A nanobody against a DUF465 domain-containing protein, one change at a time

The target is a DUF465 domain-containing protein from Candidatus Bathyarchaeota archaeon, and its sequence here is MSALMAGDKRVEREYRRLLKERDRLVDELRDLKKRYEKGEMDEETYQRNRYDLERRIVEVMDRITQLKFLLGAG
The starting binder, a nanobody numbered straight along its chain, is QVQLQESGGGSVQPGGSLTLSCAASGYTGRVLAMGWFRQAPGKENEGVAAISASGGSTTYADSVKGRFTISRDNAKDTVYLRMNSLKPEDTAIYYCASSFFFSLDSSEYSYWGQGTQVTVSS

Predicted complex (target, then binder):
Amino acid sequence: MSALMAGDKRVEREYRRLLKERDRLVDELRDLKKRYEKGEMDEETYQRNRYDLERRIVEVMDRITQLKFLLGAG
Amino acid sequence: QVQLQESGGGSVQPGGSLTLSCAASGYTGRVLAMGWFRQAPGKENEGVAAISASGGSTTYADSVKGRFTISRDNAKDTVYLRMNSLKPEDTAIYYCASSFFFSLDSSEYSYWGQGTQVTVSS
Repeated sequence: MSALMAGDKRVEREYRRLLKERDRLVDELRDLKKRYEKGEMDEETYQRNRYDLERRIVEVMDRITQLKFLLGAG
Repeated sequence: QVQLQESGGGSVQPGGSLTLSCAASGYTGRVLAMGWFRQAPGKENEGVAAISASGGSTTYADSVKGRFTISRDNAKDTVYLRMNSLKPEDTAIYYCASSFFFSLDSSEYSYWGQGTQVTVSS
């Protein structure tokens, strides 16, 4: 396998890992909302934690886009 | 950063049609529900239509049911609002928005476009 093909496989593995991480974080966000709707936290705490989770998801999505570009699909 | 850009607004006569587009730059990943909202002068922001991340579910305000259709093309990261049988009451700035939760409630939406003007008058 050429070095270019080996590099592509490492980028592809990281890309797939990030997709899983994105899905995991989205699940955490949905759980946070369920807990808030059950009255388990006040609105200020919910909004702060929601903001932090959403920011982390966007950061992962930005990285996914960067890796997708490197894989040549744009 | 999720960035949204609306297009397709303009002026039409009553009974006319317009199609609005919302392009999501920077990727939405099929994890974001999308909505169209509108604000007319002197009125509060009103949910118009929303579509789930997969595109499998849609919902509409009663005032637009049967006239407006929301759709999405996830390969292009674009959401559309086809507006038929337009009335003067539909005159407003229309905003595209995205959320991790499917809803017509504007408070659930975290990412917003800049808006596009739709004017319906003779």
Every structure and binding effect below is computed; plausible as they may be, none has been measured.

The first step is Y27D, in the binder's first CDR loop. Y27 lays its aromatic ring against the target's M61. Y27D is predicted to be a loss for binding, and a large one, so the starting design remains the running best. With aspartate there, the model no longer settles on a trustworthy pose. A likely reason is that a small, charged side chain is a poor partner for a greasy methionine.

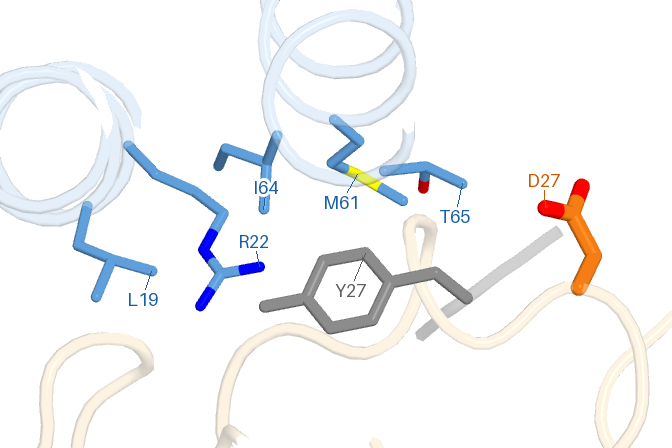
Close-up of Y27D, with the old side chain in gray, the new one in orange and the target's residues, including M61 and R22, in blue. These views use one predicted model apiece and draw its polar contacts as dashes; the text counts only contacts that most of the models share.

The next step makes two neighboring changes in the third CDR loop, S107D/E108D. S107 has no steady contact with the target, while E108 forms a salt bridge with the target's K33 and R50 and a backbone hydrogen bond to R50. Adding S107D/E108D to the binder should make binding tighter, by the model's estimate, and both changes are carried forward. D107 now makes a backbone hydrogen bond to R50. D108 keeps its own backbone bond there and its salt bridge with K33, though not the one with R50. The binder's S110 also picks up a hydrogen bond to R50, while backbone bonds from Q1 to D62 and from G26 to T65 disappear. Extra negative charge facing two basic residues may help, but the pair was tested together, so neither change can claim the gain.

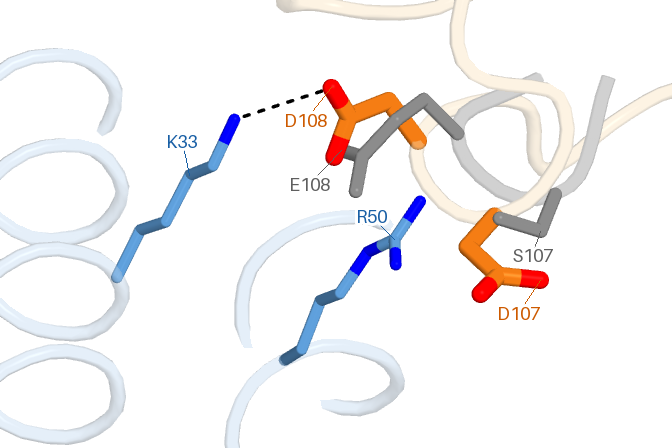
Close-up of S107D/E108D beside the target's K33 and R50.

D108P comes next. It replaces the aspartate that has just arrived, with its salt bridge to K33 and backbone hydrogen bond to R50. The predicted affinity flag for D108P reads down, and steeply, so D108 stays. The modelled complex loses its well-defined pose. Proline carries no charge, so it cannot replace the salt bridge to K33, which probably accounts for at least part of the drop.

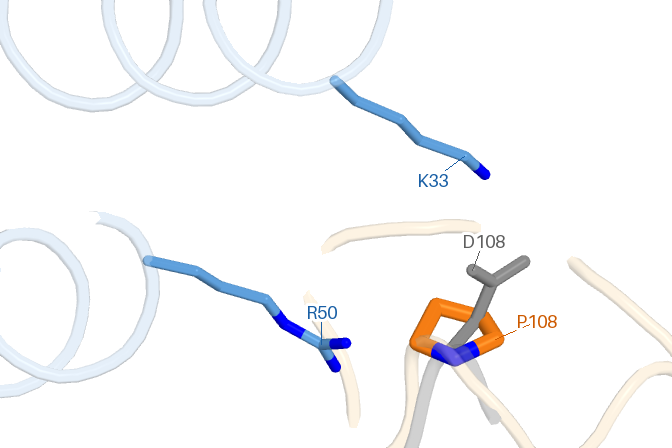
Close-up of D108P, the variant laid onto the earlier design's pose, with the target's K33 and R50.

The following step is F101W, also in the third loop. F101 packs against the target's L29 and the carbon-rich stretches of R30 and K33. F101W is predicted to render the binder far less potent at binding the target, and the running best is unchanged. No dependable placement emerges for the tryptophan. It is still aromatic, so the trouble may be its size: the space that holds a phenylalanine may not have room for a larger ring system.

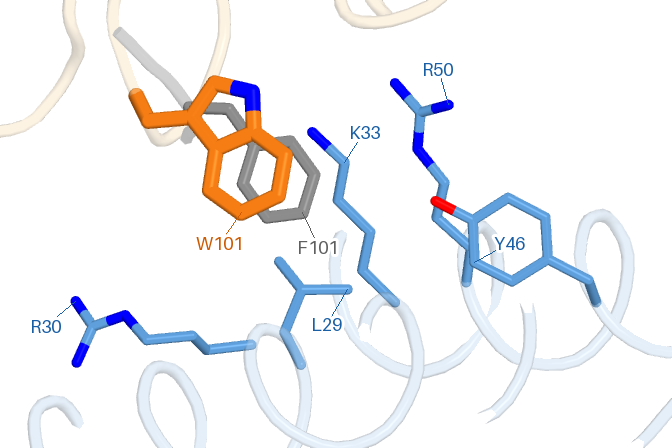
Close-up of F101W, the variant laid onto the earlier design's pose, near the target's L29, R30, K33, Y46 and R50.

Back in the first loop, the next step is V31M. V31 is a compact side chain resting on the target's R22 and M61. V31M is, on the model's reckoning, a loss for binding, a plain one rather than a severe one, and it is dropped. M31 still touches M61 but trades R22 for I64. Around it, the binder's L32 reaches M61, F100 reaches V58 and F101 reaches V26, yet F101 lets go of K33 and D108 loses its backbone bond to R50. The longer side chain may shift the binder enough to disturb those third-loop contacts.

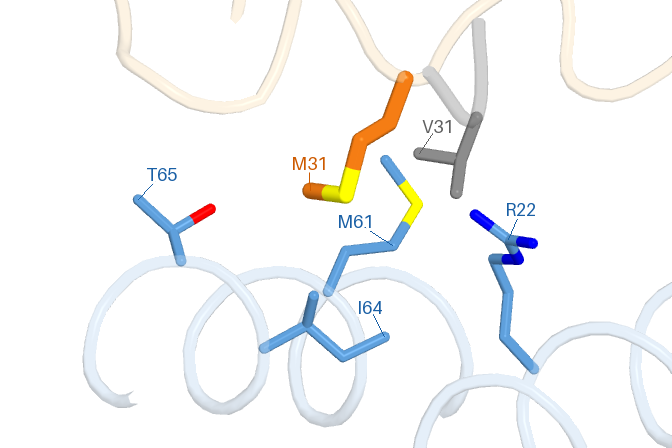
Close-up of V31M, the old binder laid onto the new pose, with the target's R22, M61, I64 and T65.

Y109K is the next change. Y109 sits beside D108 in the third loop and only grazes the target's R50. Adding Y109K to the binder should make binding much weaker, according to the prediction, so Y109 is kept. The model cannot place the lysine variant with any assurance. Lysine brings a positive charge close to an arginine that is also positive, and repulsion between them is a reasonable suspect.

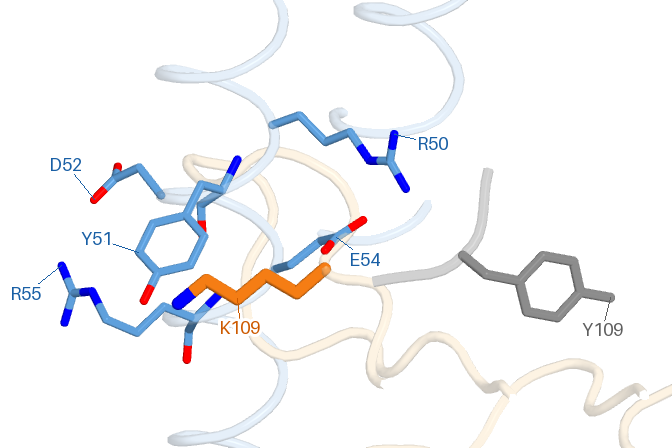
Close-up of Y109K, the variant laid onto the earlier design's pose, near the target's R50, D52 and E54.

One residue further along, the next step is S110Y. S110 is small and polar, and hydrogen-bonds to the target's R50 and E54. For S110Y the predicted affinity flag is down, again by a wide margin, and the serine stays. The hydrogen bonds are no longer seen in any reliable pose. Tyrosine has a hydroxyl too, but on a far bulkier side chain, which may be too large for this spot.

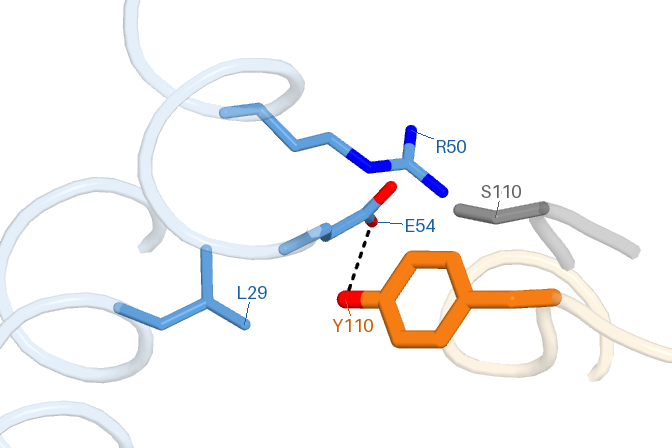
Close-up of S110Y, with the target's L29, R50 and E54.

The next step pairs two changes in different loops, Y27E/D108E. Y27 packs on the target's M61, while D108 makes the salt bridge with K33 and the backbone bond to R50. Together, Y27E/D108E are expected to render the binder far less potent at binding the target, and neither is carried forward. Neither glutamate has a contact that can be read with confidence. Losing the aromatic ring at position 27 may matter, as it may have with Y27D, but this test cannot divide the blame between the two changes.

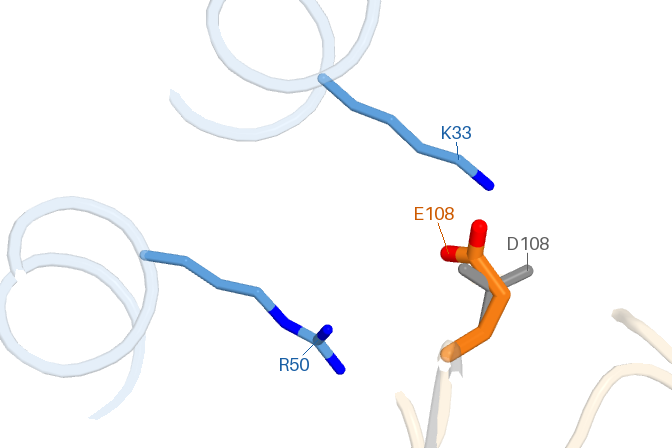
Close-up of the D108E change, the variant laid onto the earlier design's pose, with the target's K33 and R50.

F100Y is next, at the third-loop phenylalanine that sits against the target's L29, E54 and I57. F100Y is a loss for binding in the prediction, and a heavy one, so F100 remains. The tyrosine variant yields no pose worth relying on. The two side chains differ by a single hydroxyl, which suggests that a polar group is unwelcome among these largely hydrophobic neighbors.

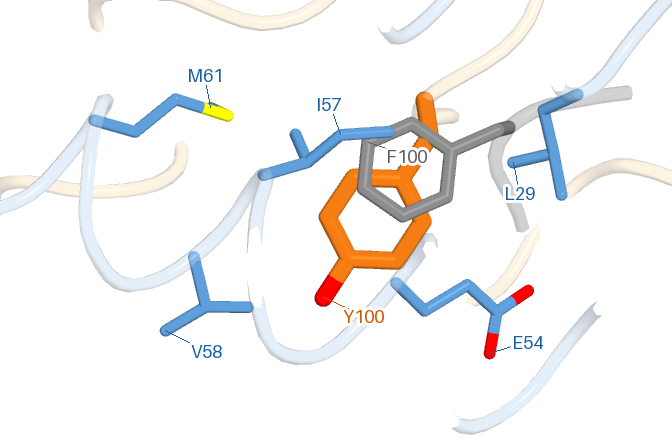
Close-up of F100Y, with the target's L29, E54, I57, V58 and M61.

The next step returns to S110 with S110A. As before, the serine hydrogen-bonds to the target's R50 and E54. Adding S110A to the binder should make binding weaker, the model says, by a clear but not drastic amount, and the running best holds. A110 stays near both residues but has only slight contact with them. Alanine is about as small as serine but lacks the hydroxyl, so the lost hydrogen bonds are the likeliest cause.

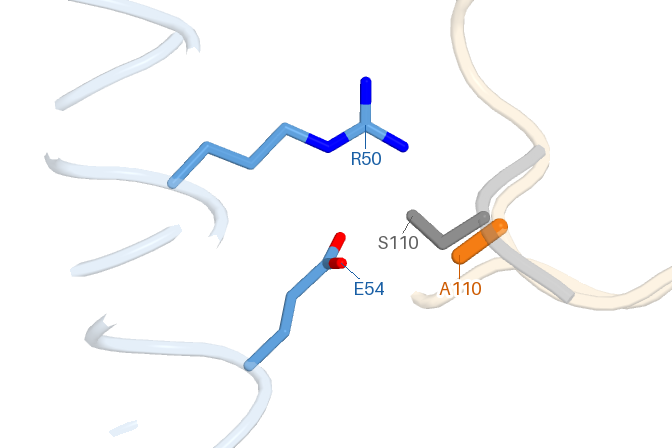
Close-up of S110A, with the target's R50 and E54.

D107L tests one of the two aspartates already carried forward. D107 makes its hydrogen bond to the target's R50 through its backbone. The affinity flag for D107L is predicted to be down, to a plain degree, so D107 stays. The backbone bond survives in the leucine variant, so the listed contacts don't explain the drop. One possibility is the loss of a negative charge in a neighborhood containing the basic K33 and R50.

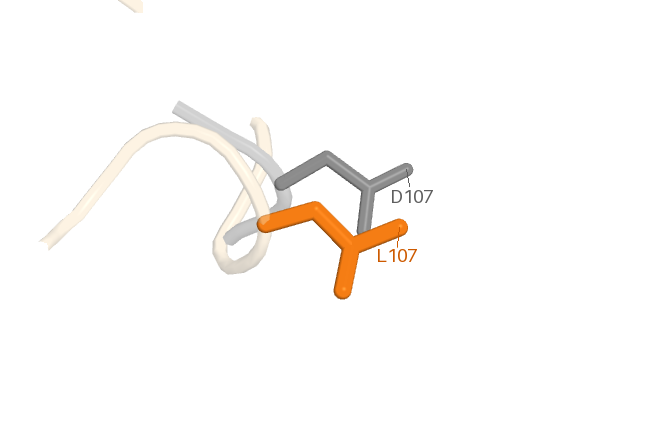
Close-up of D107L, where no target residue is close enough to be drawn.

The next step is R30S in the binder's first loop. The binder's own R30, not to be confused with the target's R30, has no steady contact. R30S is predicted to render the binder more potent at binding the target, and it becomes part of the running best. S30 has no steady contact in this model either, so the gain isn't visible in the contacts. Removing a positive charge from a loop that lies near the target's basic R22 may ease some repulsion.

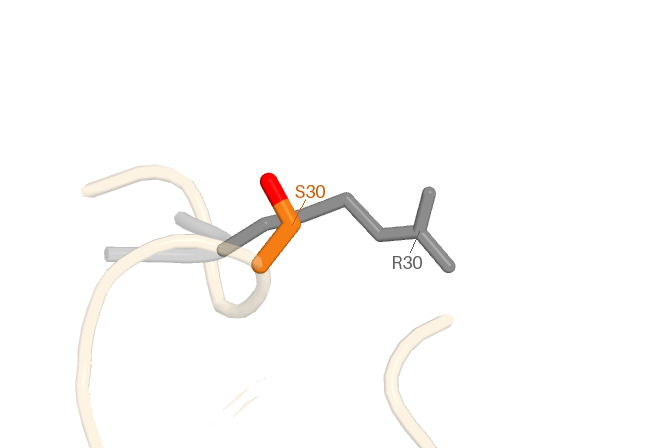
Close-up of R30S, where no target residue is close enough to be drawn.

F100V revisits the third-loop phenylalanine, which in the current design packs against the target's V26, L29, E54, I57 and M61. F100V is, by prediction, a loss for binding, and a large one, so the phenylalanine stays once more. The model gives no firm pose. Valine is hydrophobic but smaller and not aromatic, so it probably cannot fill the same space.

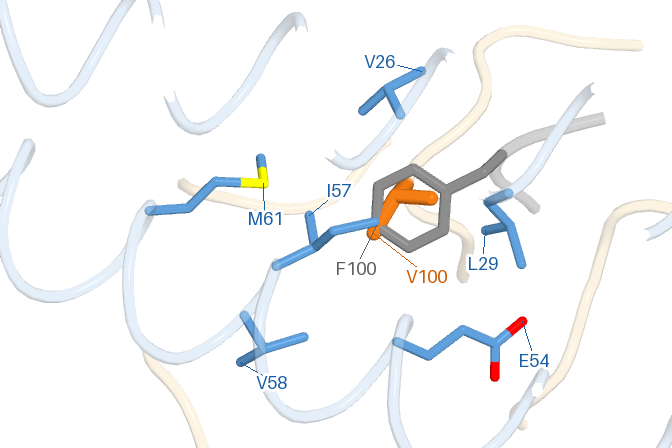
Close-up of F100V, with the target's V26, L29, E54, I57, V58 and M61.

D108Y is the next change, at the residue that bridges to the target's K33 and bonds through its backbone to R50. Adding D108Y to the binder should make binding far weaker, in the model's view, and D108 is retained. The variant has no settled arrangement on the target. As with proline, the new side chain lacks the negative charge that pairs with K33.

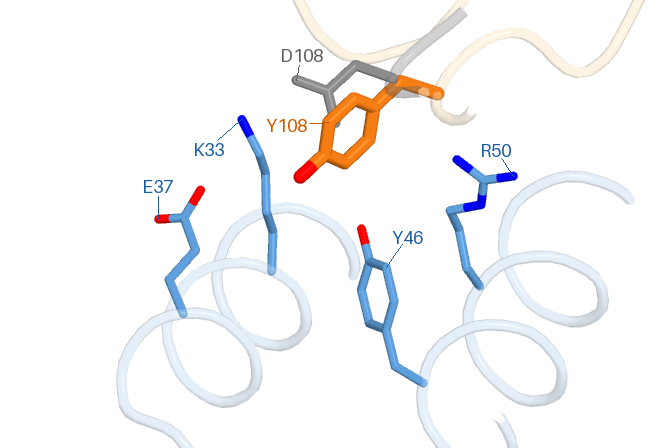
Close-up of D108Y, with the target's K33, E37, Y46 and R50.

S103T follows, in a part of the third loop where S103 has no steady contact with the target. The predicted affinity flag for S103T is flat, so the running best keeps its serine. T103 makes no steady contact either. The two side chains are both small and carry a hydroxyl, so a muted effect is unsurprising.

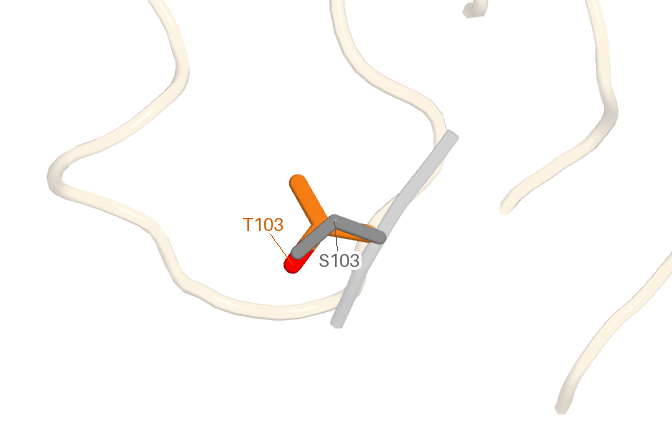
Close-up of S103T, where no target residue is close enough to be drawn.

The next step is L32M in the first loop, where L32 has no steady contact in the current design. L32M is predicted to render the binder more potent at binding the target, and it is carried forward. M32 has no steady contact of its own, and nothing in the contacts accounts for the gain.

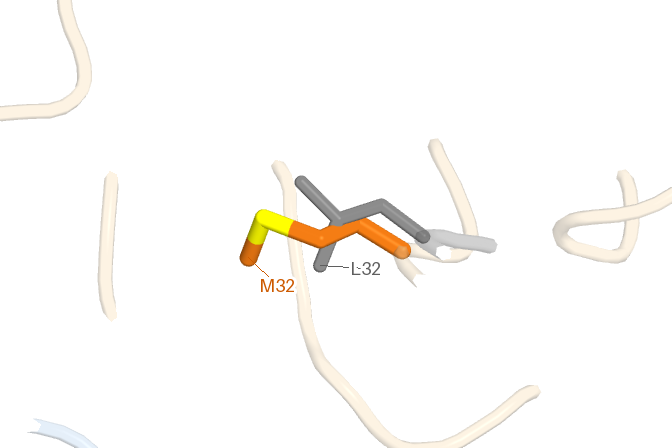
Close-up of L32M, where no target residue is close enough to be drawn.

G26D places an acid at the start of the same loop, where G26 currently touches nothing steadily. G26D is a gain for binding, as modelled, and it joins the running best. D26 comes lightly within reach of the target's T65 and K68. Its negative charge near the positive K68 may be what helps, though the contact is slight.

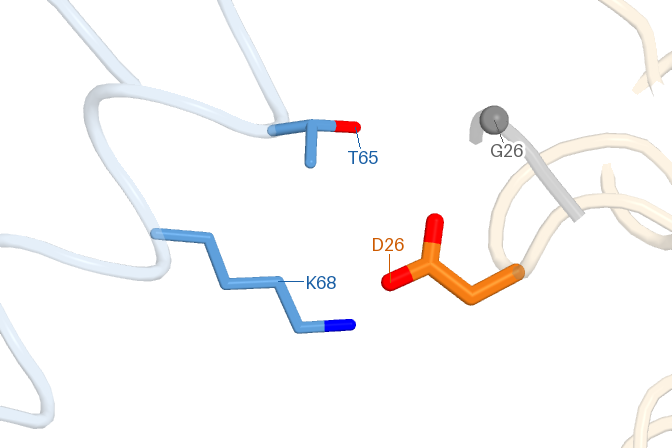
Close-up of G26D, the old binder laid onto the new pose, with the target's T65 and K68.

A53S moves to the second CDR loop, where A53 has no steady contact. Adding A53S to the binder should make binding no different, so far as the model can tell, and it is not adopted. S53 also stays clear of the target. Elsewhere V31 gains M61, while S30 loses a hydrogen bond to R22 and F100 loses V26, small shifts with no clear net effect.

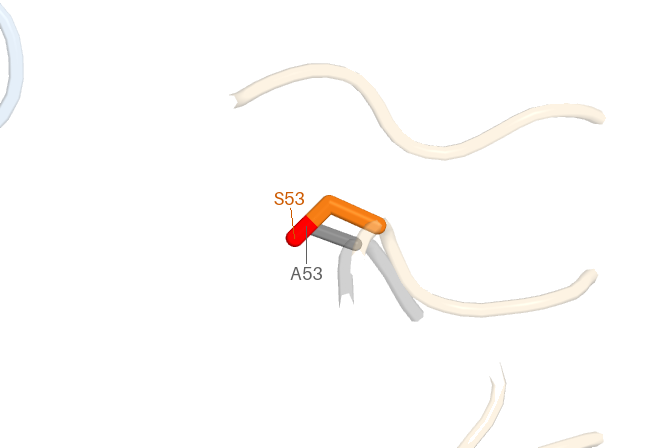
Close-up of A53S, where no target residue is close enough to be drawn.

The overall best is therefore the design carrying S107D, E108D, R30S, L32M and G26D, predicted to bind far better than the starting nanobody, with moderate confidence in its modelled interface. Its sequence is QVQLQESGGGSVQPGGSLTLSCAASDYTGSVMAMGWFRQAPGKENEGVAAISASGGSTTYADSVKGRFTISRDNAKDTVYLRMNSLKPEDTAIYYCASSFFFSLDSDDYSYWGQGTQVTVSS

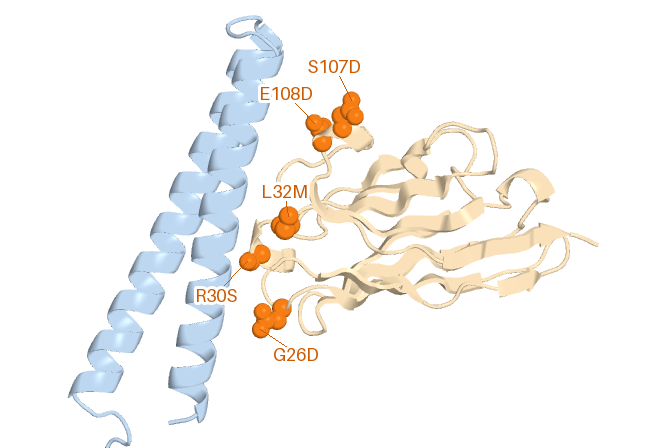
The whole final complex, with the target in pale blue, the binder in pale orange and the side chains that differ from the start as orange spheres.

What does this target want from a binder? The predictions favor a third loop that offers both grease and negative charge to the target's helices. F100 fills a mostly hydrophobic patch formed by V26, L29, I57 and M61, and both a more polar ring and a smaller side chain are predicted to fail there. F101 lies along L29, R30, K33 and R50, and the one larger ring tried did badly.

Beside them, position 108 needs an acid to face K33; proline and tyrosine both fare far worse. Aspartate is in the best design, but its advantage over glutamate was never tested alone. Aspartate is also favored over leucine at 107, though its benefit over the original serine is tied to the change at 108. Position 110 wants something small with a hydroxyl, able to bond with R50 and E54: alanine is small but cannot make the bonds, and tyrosine appears too bulky. At 109, avoid a positive charge near R50.

In the first loop, keep the aromatic Y27 against M61, since an acid there did badly alone and in combination, and keep the compact V31. An acid at 26 and an uncharged serine at 30 are both favored, in keeping with the basic K68 and R22 nearby. Methionine at 32 is favored too, for reasons the contacts do not show.